A binder for this site had to cover exposed hydrophobic side chains while also satisfying the acidic groups scattered among them. The target was a DUF6984 domain-containing protein from Paraburkholderia, the site was formed by strands and their neighbouring loops, and the binder was a nanobody. All structures and binding outcomes described here were computed predictions, and none was measured in an experiment.

Target sequence: MDRELTDCEKSFIREVAARLDPEDGARLTHDLANAHAEPMLDDGSLILFHIDGYQRPQERGQHTYPYEGTLKDADGAVVDVLLLADPADRLFQLEFLRWGDGPLKKPDWTTLKIVHISDRGKF

Starting nanobody: QLQLVESGGGLVQAGGSMRLSCAASGTIIKYRFGWHRQAPGKQRELVAKILDDATWYDDSVKGRFTISRDNTKNTVYLQMNSLKVEDTAVYYCAARNAGGWRPIYWGQGTQVTVSS

Residues were numbered sequentially along each chain, without an antibody numbering scheme. At the start, the binder's Arg32 and Lys49 formed salt bridges with target Asp80, while its Arg32, His36, Leu46 and Arg96 gathered around target Trp99. Each mutant was made from the running best, initially this starting design, and compared with it.

I104W, in CDR3, gave a predicted gain. The isoleucine had only grazed target Arg98, whereas the tryptophan lay against target Trp99. Binder Arg96 gave up its own contact with Trp99 and a hydrogen bond to the backbone of target Arg98, so the new hydrophobic packing presumably outweighed those losses. This mutant became the running best.

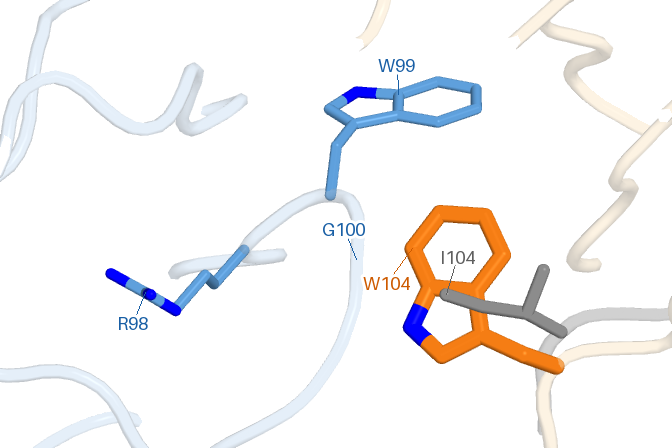
I104W beside target Arg98, Trp99 and Gly100, with the old side chain in gray, the new one in orange and target residues in blue. Only one of the repeated predictions is pictured each time, with dashes for its possible hydrogen bonds; the discussion ignores those that don't recur across predictions.

With W101E/W104F, both in CDR3, computed binding went down. Phe104 still reached target Trp99 and also met Arg98. Binder Trp101, however, had covered target Leu41 and Leu46, and the glutamate found no lasting partner. Putting a charge beside those leucines was a plausible cost, although the two edits were not tested separately.

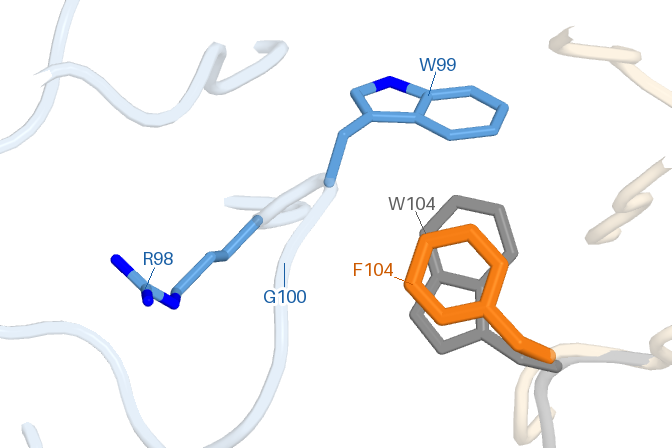
W104F with target Arg98, Trp99 and Gly100.

The CDR2 edit D53L weakened the modelled interaction. The aspartate had formed a hydrogen bond with target Ser118, which a leucine side chain could only brush. Binder Asp52 picked up a bond to that serine, while binder Trp101 came away from target Leu41. A polar group seemed better suited to position 53.

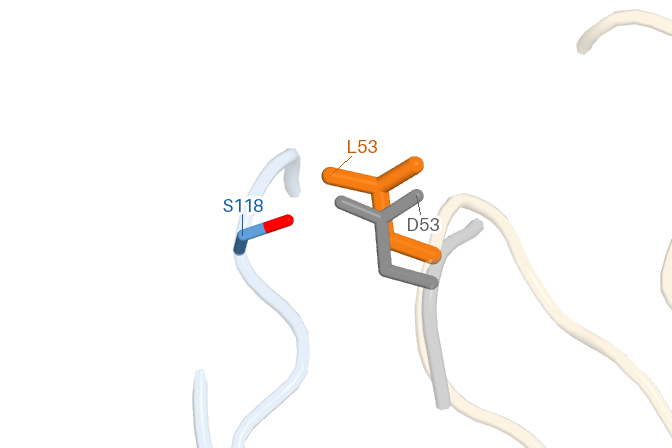
D53L next to target Ser118.

D52G/W104L, pairing edits in CDR2 and CDR3, left predicted binding about the same. Position 52 made only marginal contact with the target as either aspartate or glycine, and Leu104 kept the packing against target Trp99. This suggested that reaching Trp99 mattered more than having an aromatic ring. Neither edit was carried forward.

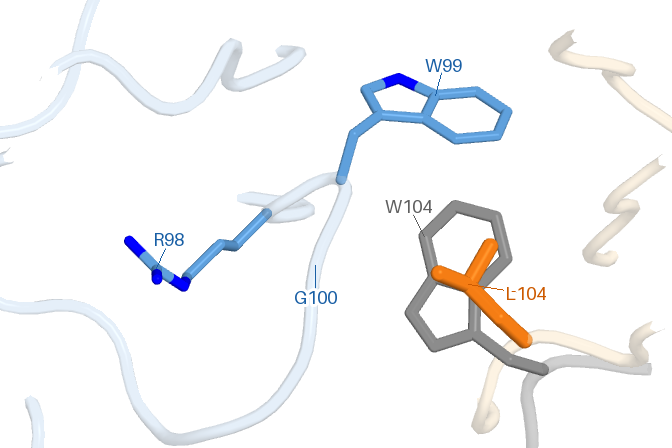
W104L with target Arg98, Trp99 and Gly100.

D52T produced a large predicted loss. Where the aspartate had skimmed target Ile117 and Ser118, the threonine pressed against Ile117 and Asp119 and hydrogen-bonded to the Asp119 backbone. These added contacts did not explain the result. Binder Arg32 lost its packing against target Asp80, however, so the branched side chain may have disturbed the fit elsewhere.

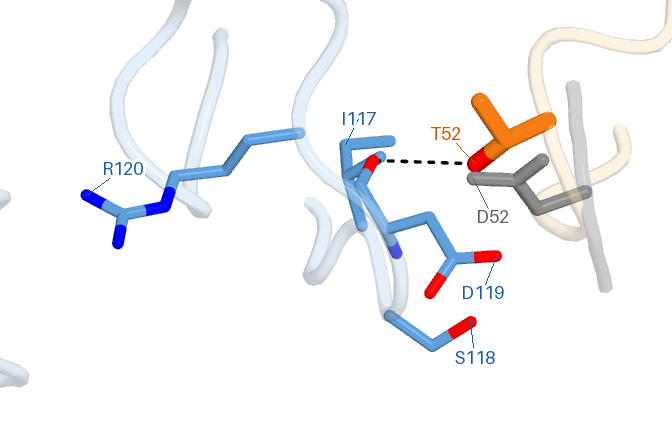
D52T beside the target loop from Ile117 to Arg120.

On its own, D52G had an essentially neutral predicted effect. The glycine made no consistent target contact, and binder Lys49 no longer rested on target Val78. The aspartate's light touch on target Ile117 and Ser118 apparently contributed little. The running best kept Asp52.

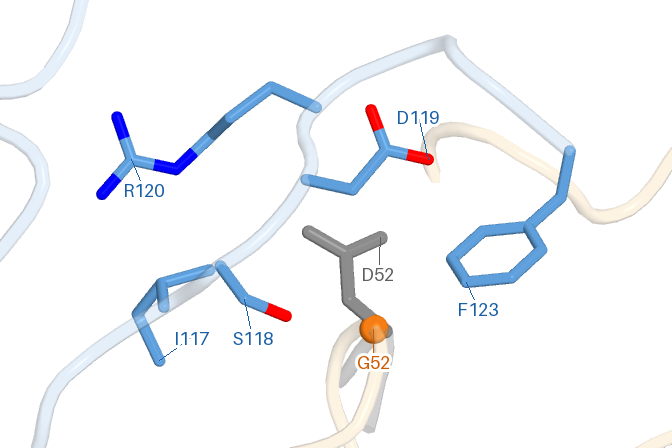
D52G with target Ile117 to Arg120 and Phe123.

Predicted binding was much weaker for D52I/G100I. Ile52 settled against target Ile117 and Arg120, and binder Arg32 again lost its packing against target Asp80. In CDR3, position 100 traded a backbone hydrogen bond to target Glu95 for hydrophobic contact with target Leu46. This mutant alone could not show which edit was responsible.

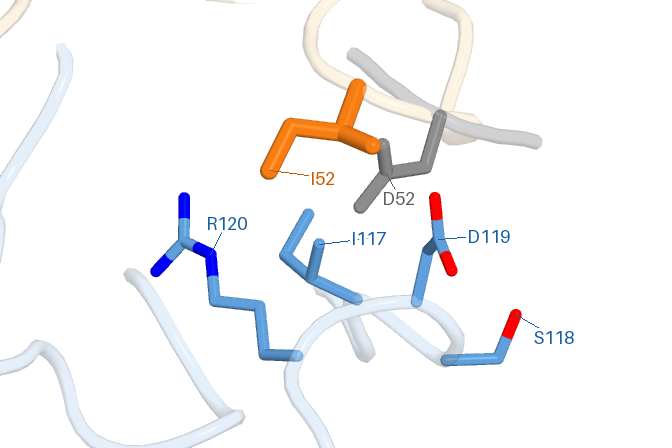
D52I beside target Ile117, Ser118, Asp119 and Arg120.

K49L, in CDR2, sent computed binding sharply down. The lysine had used its charged tip for a salt bridge with target Asp80 and a hydrogen bond to Thr70, and had also lain against Thr70, Val78 and Trp99. Leucine could supply neither polar interaction, which probably accounted for the loss. The mutant could not be placed reliably on the target, so its contacts were unknown.

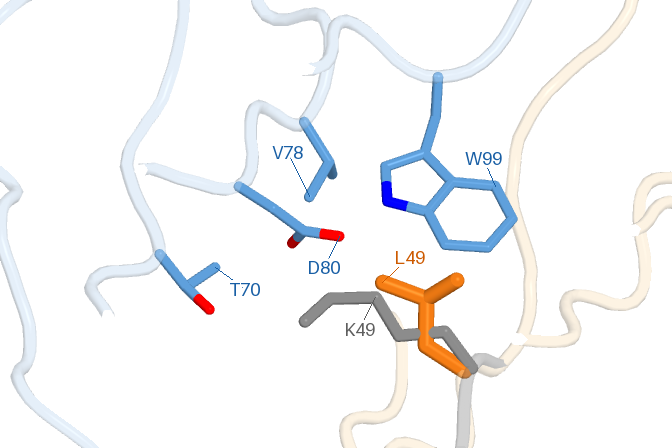
K49L laid onto the earlier design's pose, with target Thr70, Val78, Asp80 and Trp99.

The predicted effect of A54H, also in CDR2, was negative. The small alanine had sat just within reach of target Val115, His116 and Ile117. The histidine added a hydrogen bond to the His116 backbone and leaned on Ile117, so the contacts offered no explanation for the decline.

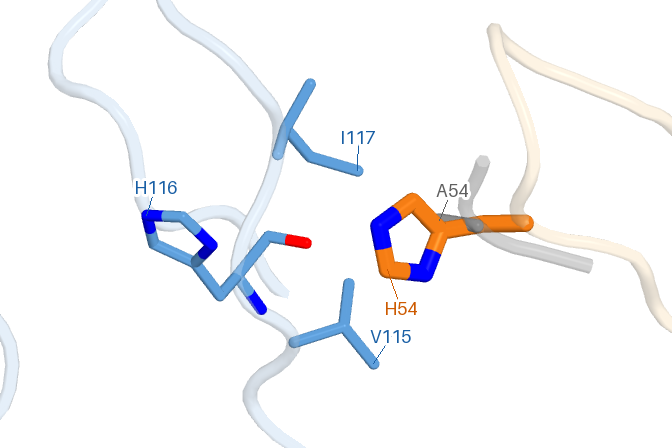
A54H near target Val115, His116 and Ile117.

G100I alone made no appreciable difference to computed binding. The backbone hydrogen bond to target Glu95 was again exchanged for contact with target Leu46, apparently an even trade, and the edit was not kept. This pointed to D52I as the likely source of the earlier double mutant's loss. Isoleucine and threonine both branch close to the backbone, a shape that position 52 seemed to tolerate poorly.

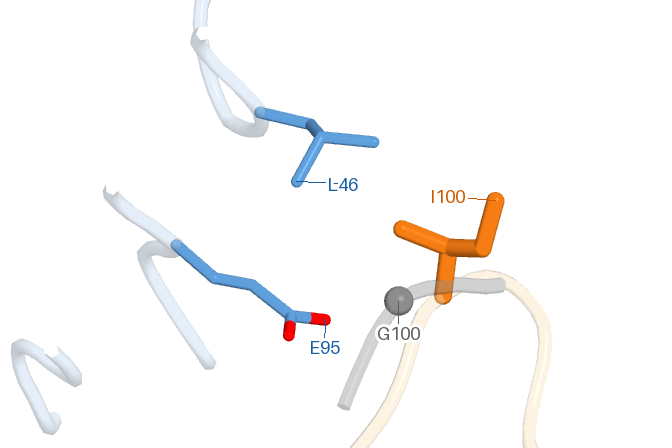
G100I with target Leu46 and Glu95.

With W56L in CDR2, the modelled interaction became far weaker. The tryptophan had covered target Val78, while the smaller leucine scarcely reached Thr70. Binder Lys49 also lost its hydrogen bond to target Thr70. The broad indole ring may therefore have both buried the strand surface and helped to position the lysine.

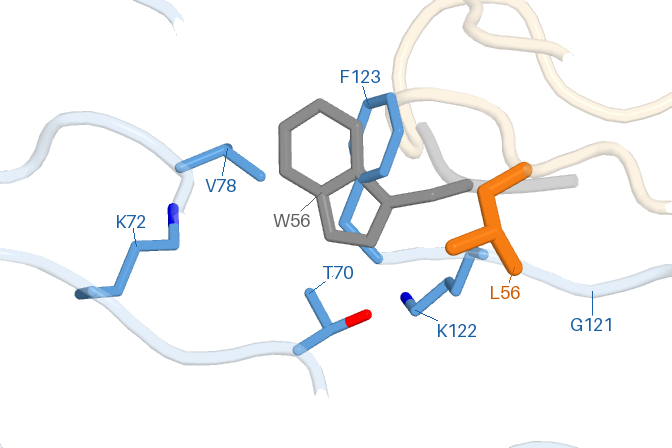
W56L with target residues including Thr70, Lys72 and Val78.

L51P/W104P put prolines into CDR2 and CDR3 and brought a predicted loss. Pro51 preserved the leucine's contact with target Ile117, but Pro104 no longer engaged target Trp99, although binder Ala94 now touched it. The missing tryptophan could have been responsible, as could the restrictions that proline places on either loop's backbone.

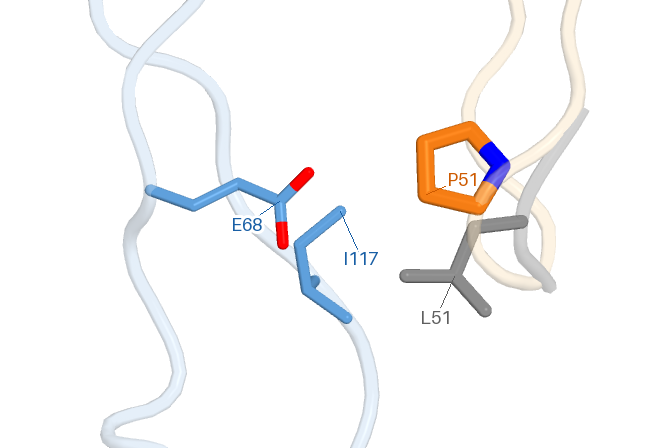
L51P with target Glu68 and Ile117.

The CDR3 edit R96W had a strongly negative predicted effect. The arginine had lain along target Leu97, and no dependable bound arrangement emerged for the mutant. A rigid, bulky ring may not have fitted where a flexible chain had, or the positive charge may have mattered near this acidic surface.

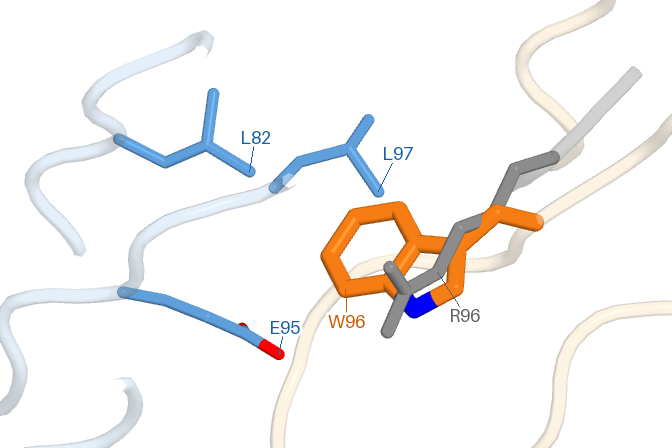
R96W laid onto the earlier design's pose, with target Leu82, Glu95 and Leu97.

For G99L/W101Q, both in CDR3, computed binding went up. Gly99 had hardly engaged the target, whereas Leu99 reached target Thr64, Leu84 and Phe123. Gln101 lost the tryptophan's contact with target Leu46 but kept Leu41, hydrogen-bonded to target Glu95 through both backbone and side chain, and bonded to the backbone of target Phe96. The added packing, the polar bonds or both could have helped, and the pair was carried forward as the running best.

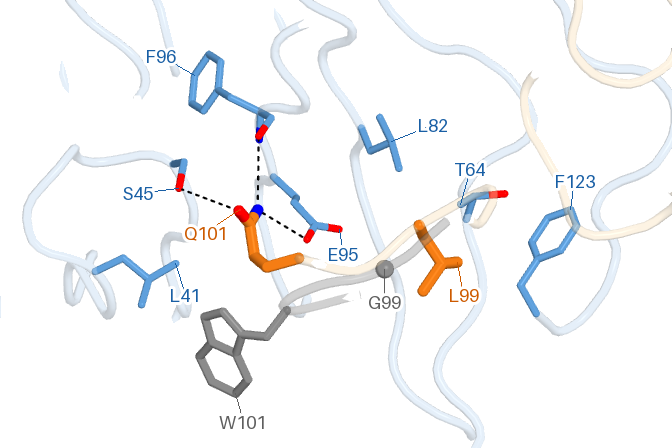
G99L/W101Q with target residues including Leu41, Thr64, Glu95, Phe96 and Phe123.

A98R, in the same loop, strengthened the modelled interaction. The alanine had rested against target Phe123, while the arginine made only glancing contacts with target Leu82, Leu97, Ile117, Ser118 and Asp119. Binder Leu99 also lost contact with target Leu84. The contacts did not explain the gain, though a general attraction to the acidic site was possible. This mutant became the running best.

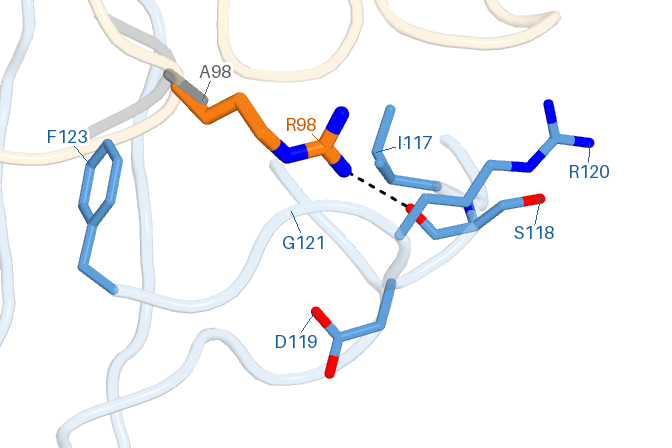
A98R beside target Ile117 to Gly121 and Phe123.

F33L/Q101D, in CDR1 and CDR3, made predicted binding weaker. Position 33 stayed at the fringe of target Trp99 with either side chain. Asp101 lost the glutamine's contact with target Leu41 and its hydrogen bonds to Glu95. A shorter side chain repelled by that glutamate was the likelier cause, but neither edit was tested alone.

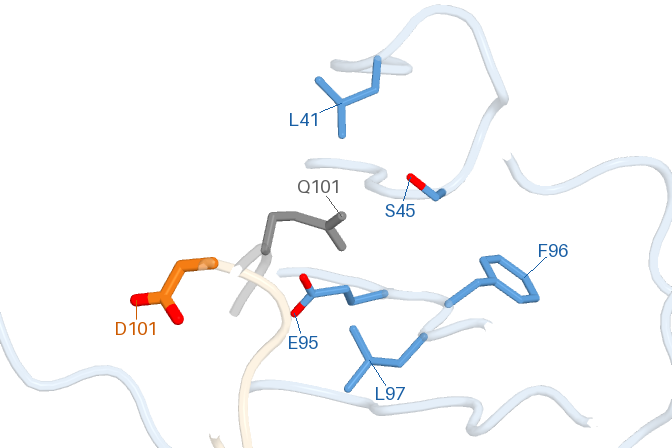
Q101D with target Leu41, Ser45, Glu95, Phe96 and Leu97.

The best design overall carried A98R/G99L/W101Q/I104W. Its predicted binding was far stronger than that of the start, and its interface was modelled with confidence.

Final nanobody: QLQLVESGGGLVQAGGSMRLSCAASGTIIKYRFGWHRQAPGKQRELVAKILDDATWYDDSVKGRFTISRDNTKNTVYLQMNSLKVEDTAVYYCAARNRLGQRPWYWGQGTQVTVSS

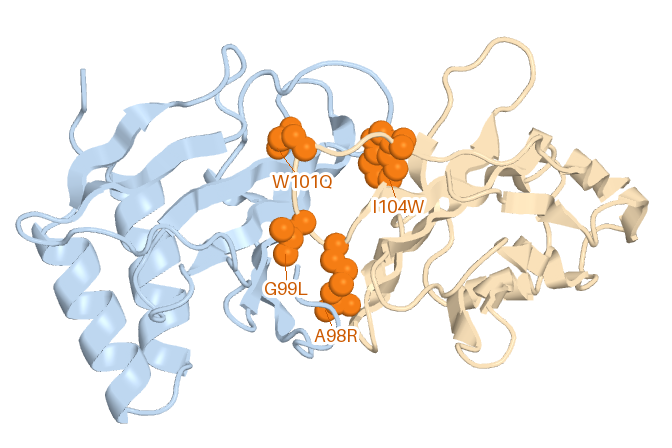
The whole final complex, with the target in pale blue, the binder in pale orange and the side chains that differ from the start as orange spheres.

Taken together, the predictions favored a binder that met the target's acids with positive charges and covered the hydrophobic surface between them. Binder Arg32 paired with target Glu68 and Asp80, Lys49 with target Asp80 and Thr70, and the large ring of Trp56 covered target Thr70 and Val78. Binder Arg96 lay along target Leu97. Target Trp99 was surrounded by residues including framework His36 and Leu46 and was best served by a hydrophobic side chain at 104 that could reach it, either tryptophan or, apparently, leucine. Elsewhere in CDR3, the predictions favored arginine at 98 and the combination of leucine at 99 with a neutral, hydrogen-bonding glutamine at 101.

They disfavored leucine at binder positions 49, 53 or 56, histidine at 54, tryptophan at 96 and side chains branched near the backbone at 52. Acidic residues at 101 and prolines at 51 and 104 also looked worth avoiding, though that evidence came only from paired edits. Along the target loop around Ile117, extra contacts from CDR2 brought no predicted benefit, and the computed preference was for leaving the small residues at 52 to 54 in place.